Scientist: How does a helical minibinder cover a surface where exposed aromatic rings sit among charged side chains? The target is a polymerase beta nucleotidyltransferase domain-containing protein from Pseudomonadota.

Its sequence is: MPLDLRPDHLAMVMAILHRQVPDREVWAFGSRAKGGARRTSDLDLCVIGQTPLPYETAAHLRMDFSESDIPYTIDLVDWANTSPAFRRIIESERVVIKKPCG

The starting binder is: SQEELERLLERLKAAFAELEEAAEESGVDLSKLWEYQEMQRTYSEAKKRNAEIAKMSEEDPGLERKQSKLEAQMNQLESQLNASIEKLKAAQ

Modelled complex:
């Protein structure tokens, strides 16, 4: 199932992710990944890893997304801070949008 | 659960108080630190989202998802607060 996202928005998201978290796998989940999204629906992203993102990195991601021309909210979830129950939800809906560089 | 979210909020409040106390003892002016400003903004947003979740019906099918997402965000903030506290204490 392709991600329900305009190609130009996806390009912006990918540019930000490659700049800020080149070494992390990133998943989309929620309505844009599983279906049912509206034009204004949030984009839910999960940054994968066993250790939490440094706070500065997470803050720069949020700043870059807020300064983009994307008109809806990009919600970032750090995998390292999720419960097992939430992980099952994310896994069941996921679309892998970025692999790590190395 | 809502009870777990309320406990997390109390822990965040306590962690901010501990950070502020450690900064005072170390002579650090937190108000000038970009990272502290961002942590305060994140905390304010978490409080807003918790209040919104607290108004939701217990039968709302989106309740658990919203609670779990906020829990993850609060855990992330707590981790950053604790790391900042440790850095200030180690600098003495």
């Amino acid at each position: 199932m392709p991600l329900d996202l305009r190609p130009d928005h996806l390009a912006m998201v990918m540019a930000i992710l490659h700049r800020q978290v080149p070494d992390r796998e990133v998943w989309a989940f929620g309505s844009r990944a599983k279906g049912g999204a509206r034009r204004t629906s949030d984009l839910d992203l999960c940054v994968i890893g066993q250790t939490p993102l440094p706070y500065e990195t997470a803050a720069h991601l949020r700043m870059d997304f807020s300064e983009s021309d994307i008109p809806y909210t990009i919600d970032l979830v750090d995998w390292a801070n999720t419960s097992p129950a939430f992980r099952r939800i994310i896994e069941s809906e996921r679309v892998v949008i970025k692999k790590p560089c190395g | 659960s809502q009870e777990e979210l309320e406990r997390l909020l109390e822990r965040l409040k306590a962690a901010f108080a501990e950070l502020e106390e450690a900064a005072e003892e170390s002579g650090v002016d937190l108000s000038k630190l970009w990272e502290y400003q961002e942590m305060q903004r994140t905390y304010s947003e978490a409080k807003k989202r918790n209040a919104e979740i607290a108004k939701m019906s217990e039968e709302d099918p989106g309740l658990e998802r919203k609670q779990s997402k906020l829990e993850a965000q609060m855990n992330q903030l707590e981790s950053q607060l604790n790391a900042s506290i440790e850095k200030l204490k180690a600098a003495q």

Colleague: It has to shield greasy patches without stranding polar groups. All structures and outcomes here are computed predictions, untested by experiment.

Scientist: Binder Met39, in helix 2, has no lasting target contact. What is the predicted net effect of Met39Leu on binding?

Colleague: Essentially none. Leucine finds no steady partner either, so the starting sequence remains the working design.

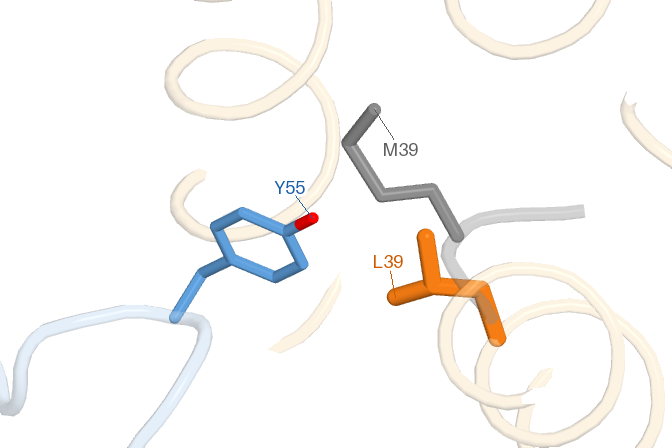
Met39Leu near target Tyr55, with the old side chain gray, the new one orange and target residues blue. In every panel, a dashed line is a polar contact in that particular model; the text follows the consensus of the predictions, so the two can differ.

Scientist: In helix 3, Arg65 pairs with target Glu93 near target Lys34, and Ala72 touches target Thr82. Briefly: Arg65His+Ala72Lys and predicted binding?

Colleague: Impairs it severely, leaving no reliable bound arrangement. The lost charge pair or crowding at 72 could be responsible.

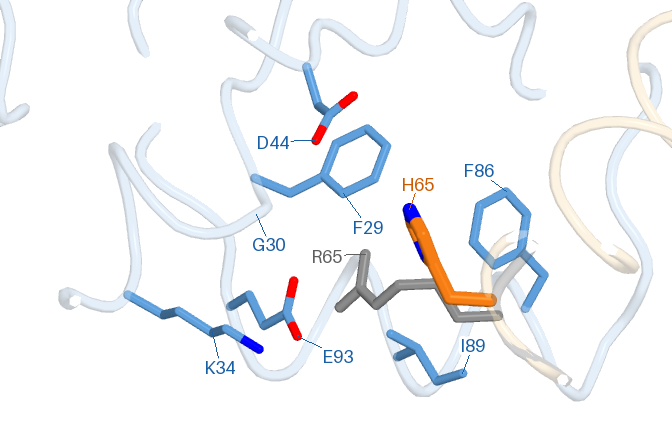
Arg65His overlaid on the earlier pose, near target Lys34, Asp44 and Glu93.

Scientist: Helix 2's Trp34 lies against target Glu56, Ala59, His60 and Met63. Which direction does modelled binding move with Trp34Asn?

Colleague: It stays about flat. Asparagine only grazes target Tyr55, suggesting the large ring contributes little overall.

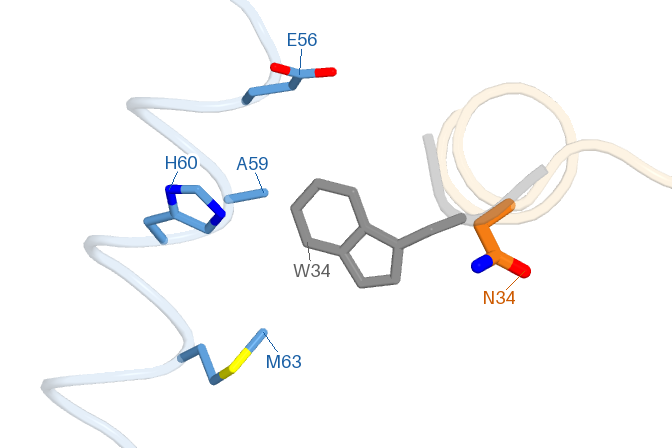
Trp34Asn beside target Glu56, Ala59, His60 and Met63.

Scientist: A turn along, Glu38 forms a salt bridge with target Arg62. What net effect does Glu38Tyr have?

Colleague: No real change is predicted. Tyrosine contacts target Ala59 and Arg62 and hydrogen-bonds to that arginine, perhaps an even trade.

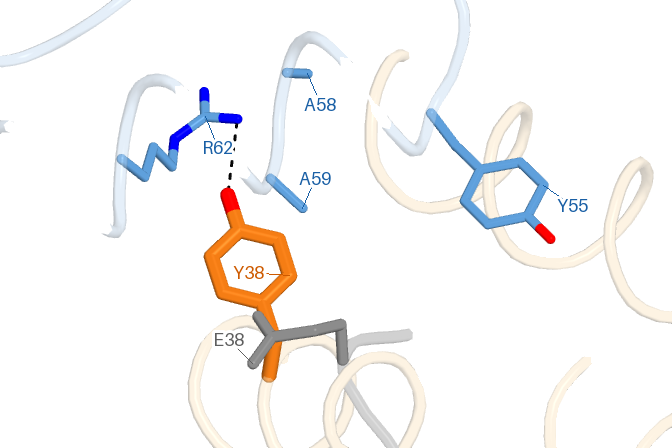
Glu38Tyr with target Ala59 and Arg62.

Scientist: Ala83, in helix 3, lacks a steady partner. What does Ala83Gln do for predicted binding?

Colleague: Improves it, and the working design takes it up. Glutamine hydrogen-bonds to the target backbone at Leu53 and Tyr55 and rests against Pro54 and Tyr55, probably bridging a gap alanine cannot. Binder Gln76 also gains packing and a backbone hydrogen bond at target Asp78.

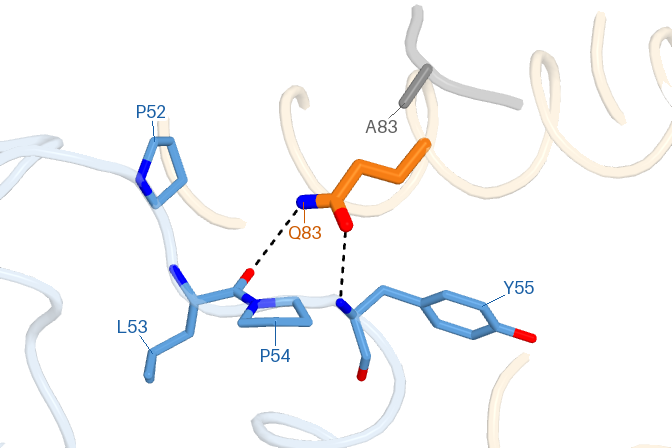
Ala83Gln with target Leu53, Pro54 and Tyr55.

Scientist: Glu38 now only brushes target Arg62. Which way does binding go with Glu38Gln?

Colleague: Nowhere much, in the prediction. Glutamine holds no contact, so the charge seems dispensable.

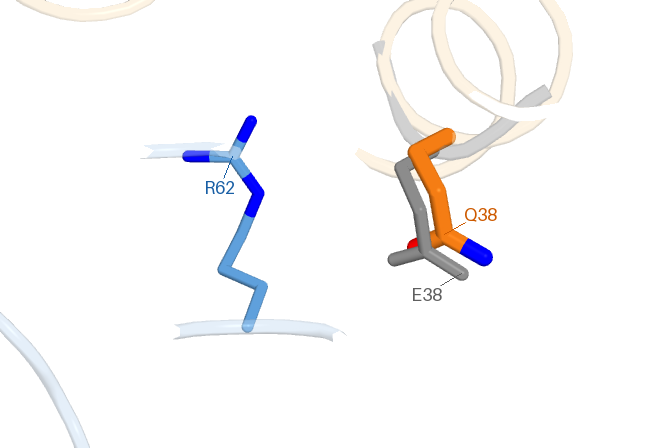
Glu38Gln near target Arg62.

Scientist: And the net effect of replacing that same glutamate through Glu38Val?

Colleague: A predicted gain in binding, carried forward. Valine settles against target Ala59 and Arg62, where a compact nonpolar group may fit better than the polar alternatives. Binder Lys87 gains a hydrogen bond to target Tyr55, while binder Asn75 loses one to target Asn81.

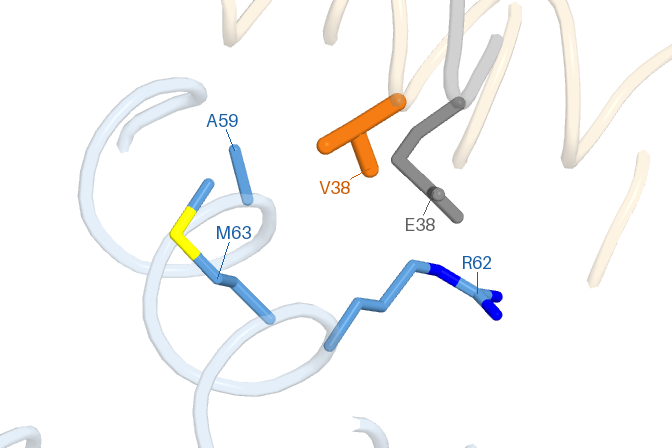
Glu38Val with target Ala59, Arg62 and Met63.

Scientist: Helix 3's Lys69 bridges target Asp44 and Asp75 and touches Phe86. In short: Lys69Ala and computed binding?

Colleague: Impairs it greatly, and no convincing complex emerges. Alanine removes the positive charge between two carboxylates, likely a central anchor.

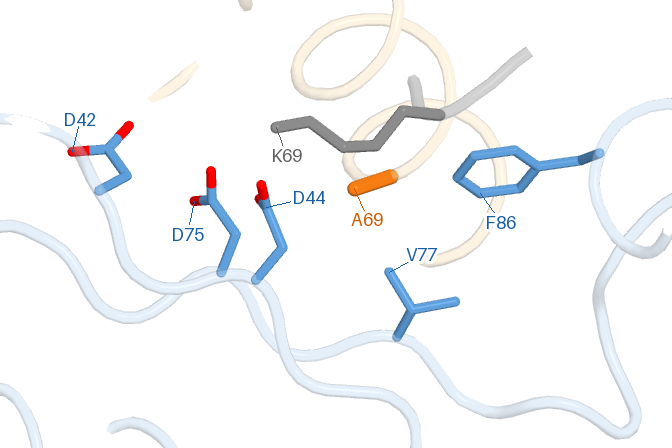
Lys69Ala with target Asp44, Asp75 and Phe86.

Scientist: Ala72 sits against target Thr82 and Phe86. Farther along helix 3, Lys87 contacts target Tyr55 and pairs with Glu56. Where does Ala72Leu+Lys87Glu send predicted binding?

Colleague: Sharply downward, with no dependable placement. Leucine may be too bulky, or glutamate may repel target Glu56; this candidate cannot separate them.

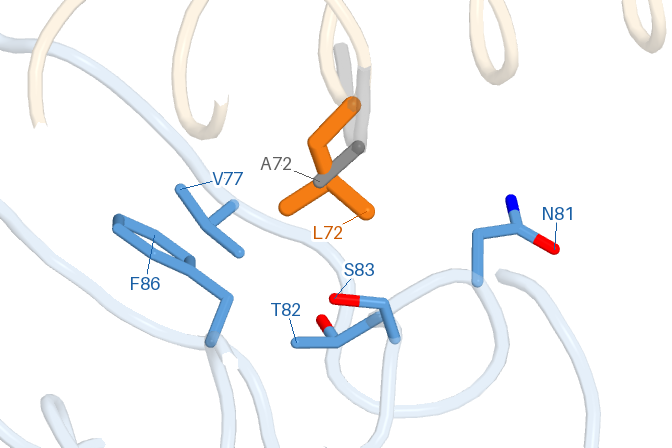
Ala72Leu with target Thr82 and Phe86.

Scientist: Gln80, also in helix 3, touches target Tyr55 and Ala58. What is the net result of Gln80Met?

Colleague: A large predicted gain, so it joins the working design. Methionine keeps both contacts and adds target Ala59, plausibly suiting this nonpolar patch better than an amide. Binder Asn75 regains its hydrogen bond and Lys87 loses its own. Binder Gln76 switches its hydrogen bond from target Asp78 to Arg62 and leaves Asn81.

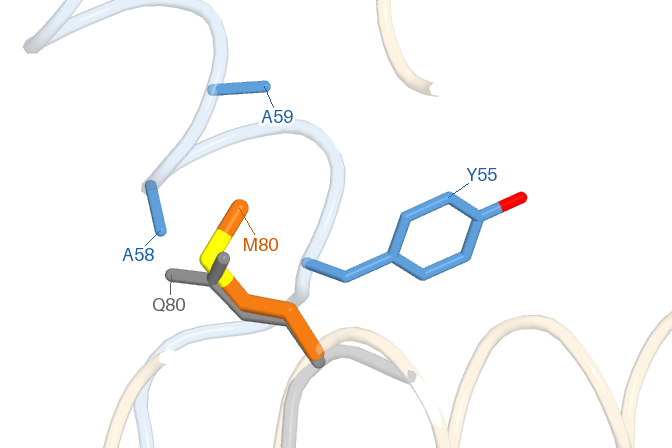
Gln80Met with target Tyr55, Ala58 and Ala59.

Scientist: Thr42, in helix 2, skims target Arg62. Briefly: Thr42Leu and binding?

Colleague: No appreciable effect is predicted. Leucine leans on the arginine, but that contact apparently adds little.

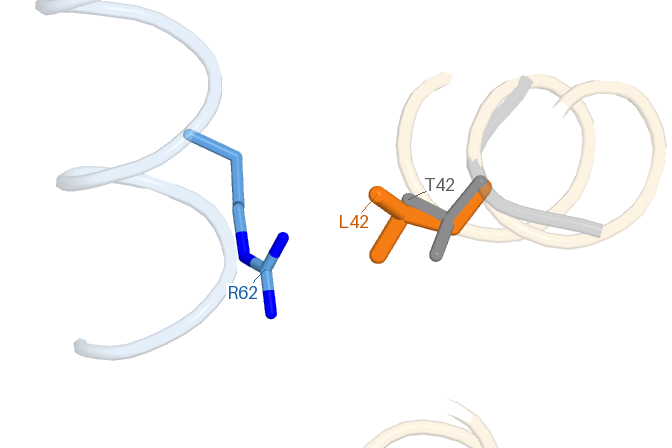
Thr42Leu beside target Arg62.

Scientist: Trp34 now covers target Ala59, His60 and Met63, and Arg65 still pairs with target Glu93. Which direction for Trp34Asn+Arg65Tyr?

Colleague: Modelled binding stays level. Asparagine touches target Met63, tyrosine hydrogen-bonds to target Asp44 and meets Phe86 and Ile89, and binder Glu35 gains a hydrogen bond to target His60. These may offset the lost contacts.

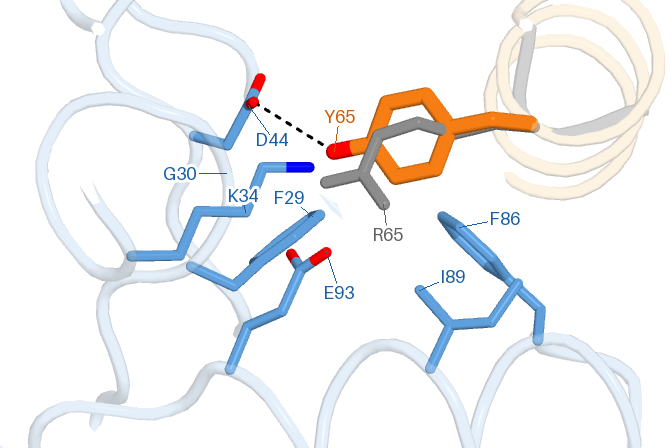
Arg65Tyr with target Asp44, Phe86, Ile89 and Glu93.

Scientist: Take that tryptophan again, plus helix 3's Ser84, which touches target Tyr55. What is the net effect of Trp34Lys+Ser84Leu?

Colleague: A gain in predicted binding, and both mutations stay. Lysine contacts target Met63 and leucine Tyr55. Binder Met39 also reaches that tyrosine, and binder Glu35 packs and hydrogen-bonds with target His60. Better burial of the tyrosine is plausible, but neither mutation is isolated.

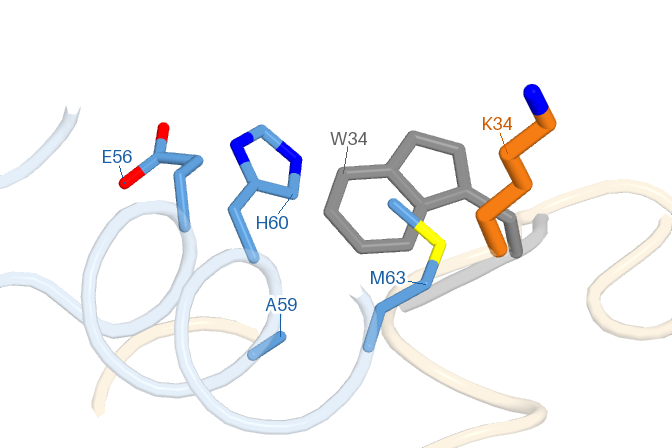
Trp34Lys with target Glu56, Ala59, His60 and Met63.

Scientist: Binder Lys34 meets target Met63, and helix 3's Ser68 meets target Phe86. What does Lys34Glu+Ser68Gln do to binding?

Colleague: Little, as predicted. Both keep their partners, though binder Glu35 loses packing against target His60 and binder Gln73 loses a hydrogen bond. Position 34 seems to accept either charge.

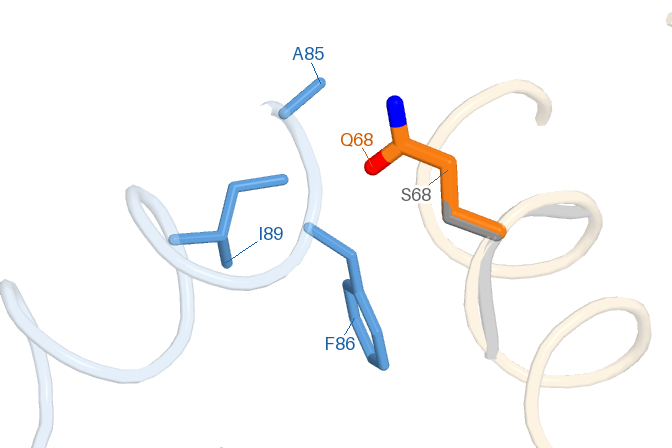
Ser68Gln with target Ala85, Phe86 and Ile89.

Scientist: In the working design, that Gln73 hydrogen-bonds to the backbone of target Leu76. Which way does Gln73Trp move computed binding?

Colleague: It stays roughly flat. Tryptophan lies against target Arg62 instead, perhaps compensating for the bond.

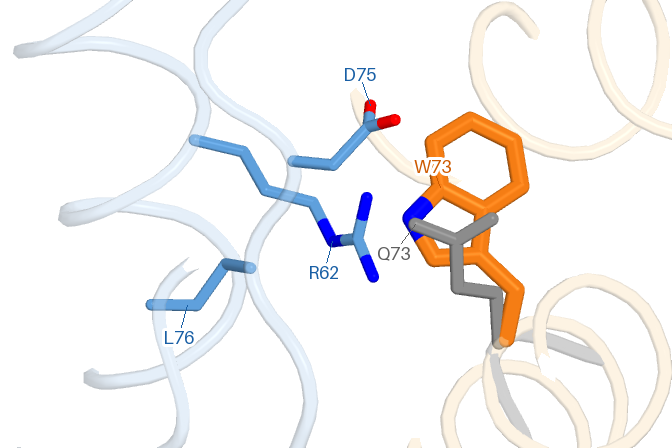
Gln73Trp with target Arg62, Asp75 and Leu76.

Scientist: Helix 2's Arg41 has no persistent target contact now. Any net effect from Arg41Ile?

Colleague: None to speak of in the prediction. Isoleucine is likewise unengaged, which may be why. Binder Val38 adds contact with target Met63, while binder Gln73 loses its backbone bond.

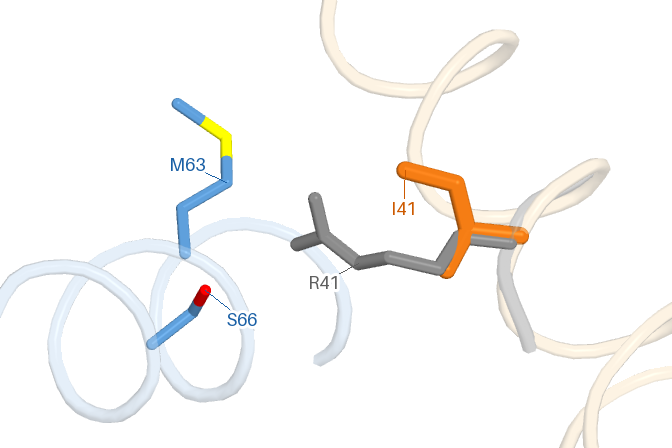
Arg41Ile near target Met63 and Ser66.

Scientist: Which design comes out best overall?

Colleague: The one carrying Trp34Lys+Glu38Val+Gln80Met+Ala83Gln+Ser84Leu, with a confidently modelled interface and far better predicted binding than the start.

Its sequence is: SQEELERLLERLKAAFAELEEAAEESGVDLSKLKEYQVMQRTYSEAKKRNAEIAKMSEEDPGLERKQSKLEAQMNQLESMLNQLIEKLKAAQ

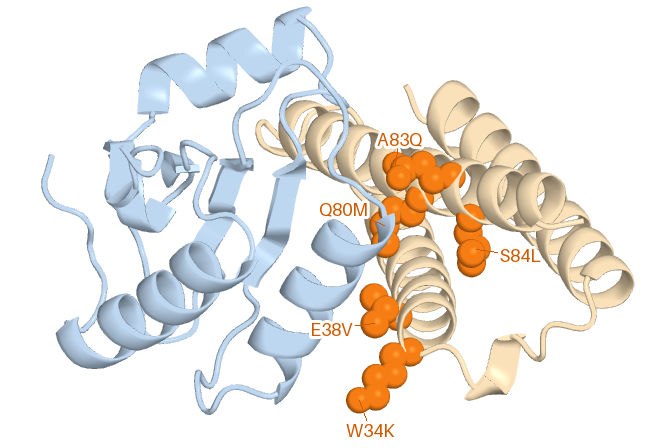
The final complex, target pale blue and binder pale orange, with side chains that differ from the start as orange spheres.

Scientist: So what does this target want from a binder?

Colleague: The predictions favor nonpolar cover for the target helix bearing Tyr55, Ala58 and Ala59: methionine at binder position 80, compact valine at 38 and possibly leucine at 84. They also favor two polar anchors, binder Gln83 reaching the target backbone and binder Lys69 between target Asp44 and Asp75.

Binder positions 34, 39, 41, 42 and 73 tolerate the substitutions considered, as do 68 and tyrosine at 65 within paired mutations, so added contact alone need not help. The predictions argue against removing Lys69. They also suggest keeping binder position 72 small and avoiding an acid at 87, though both cautions rest on double mutations.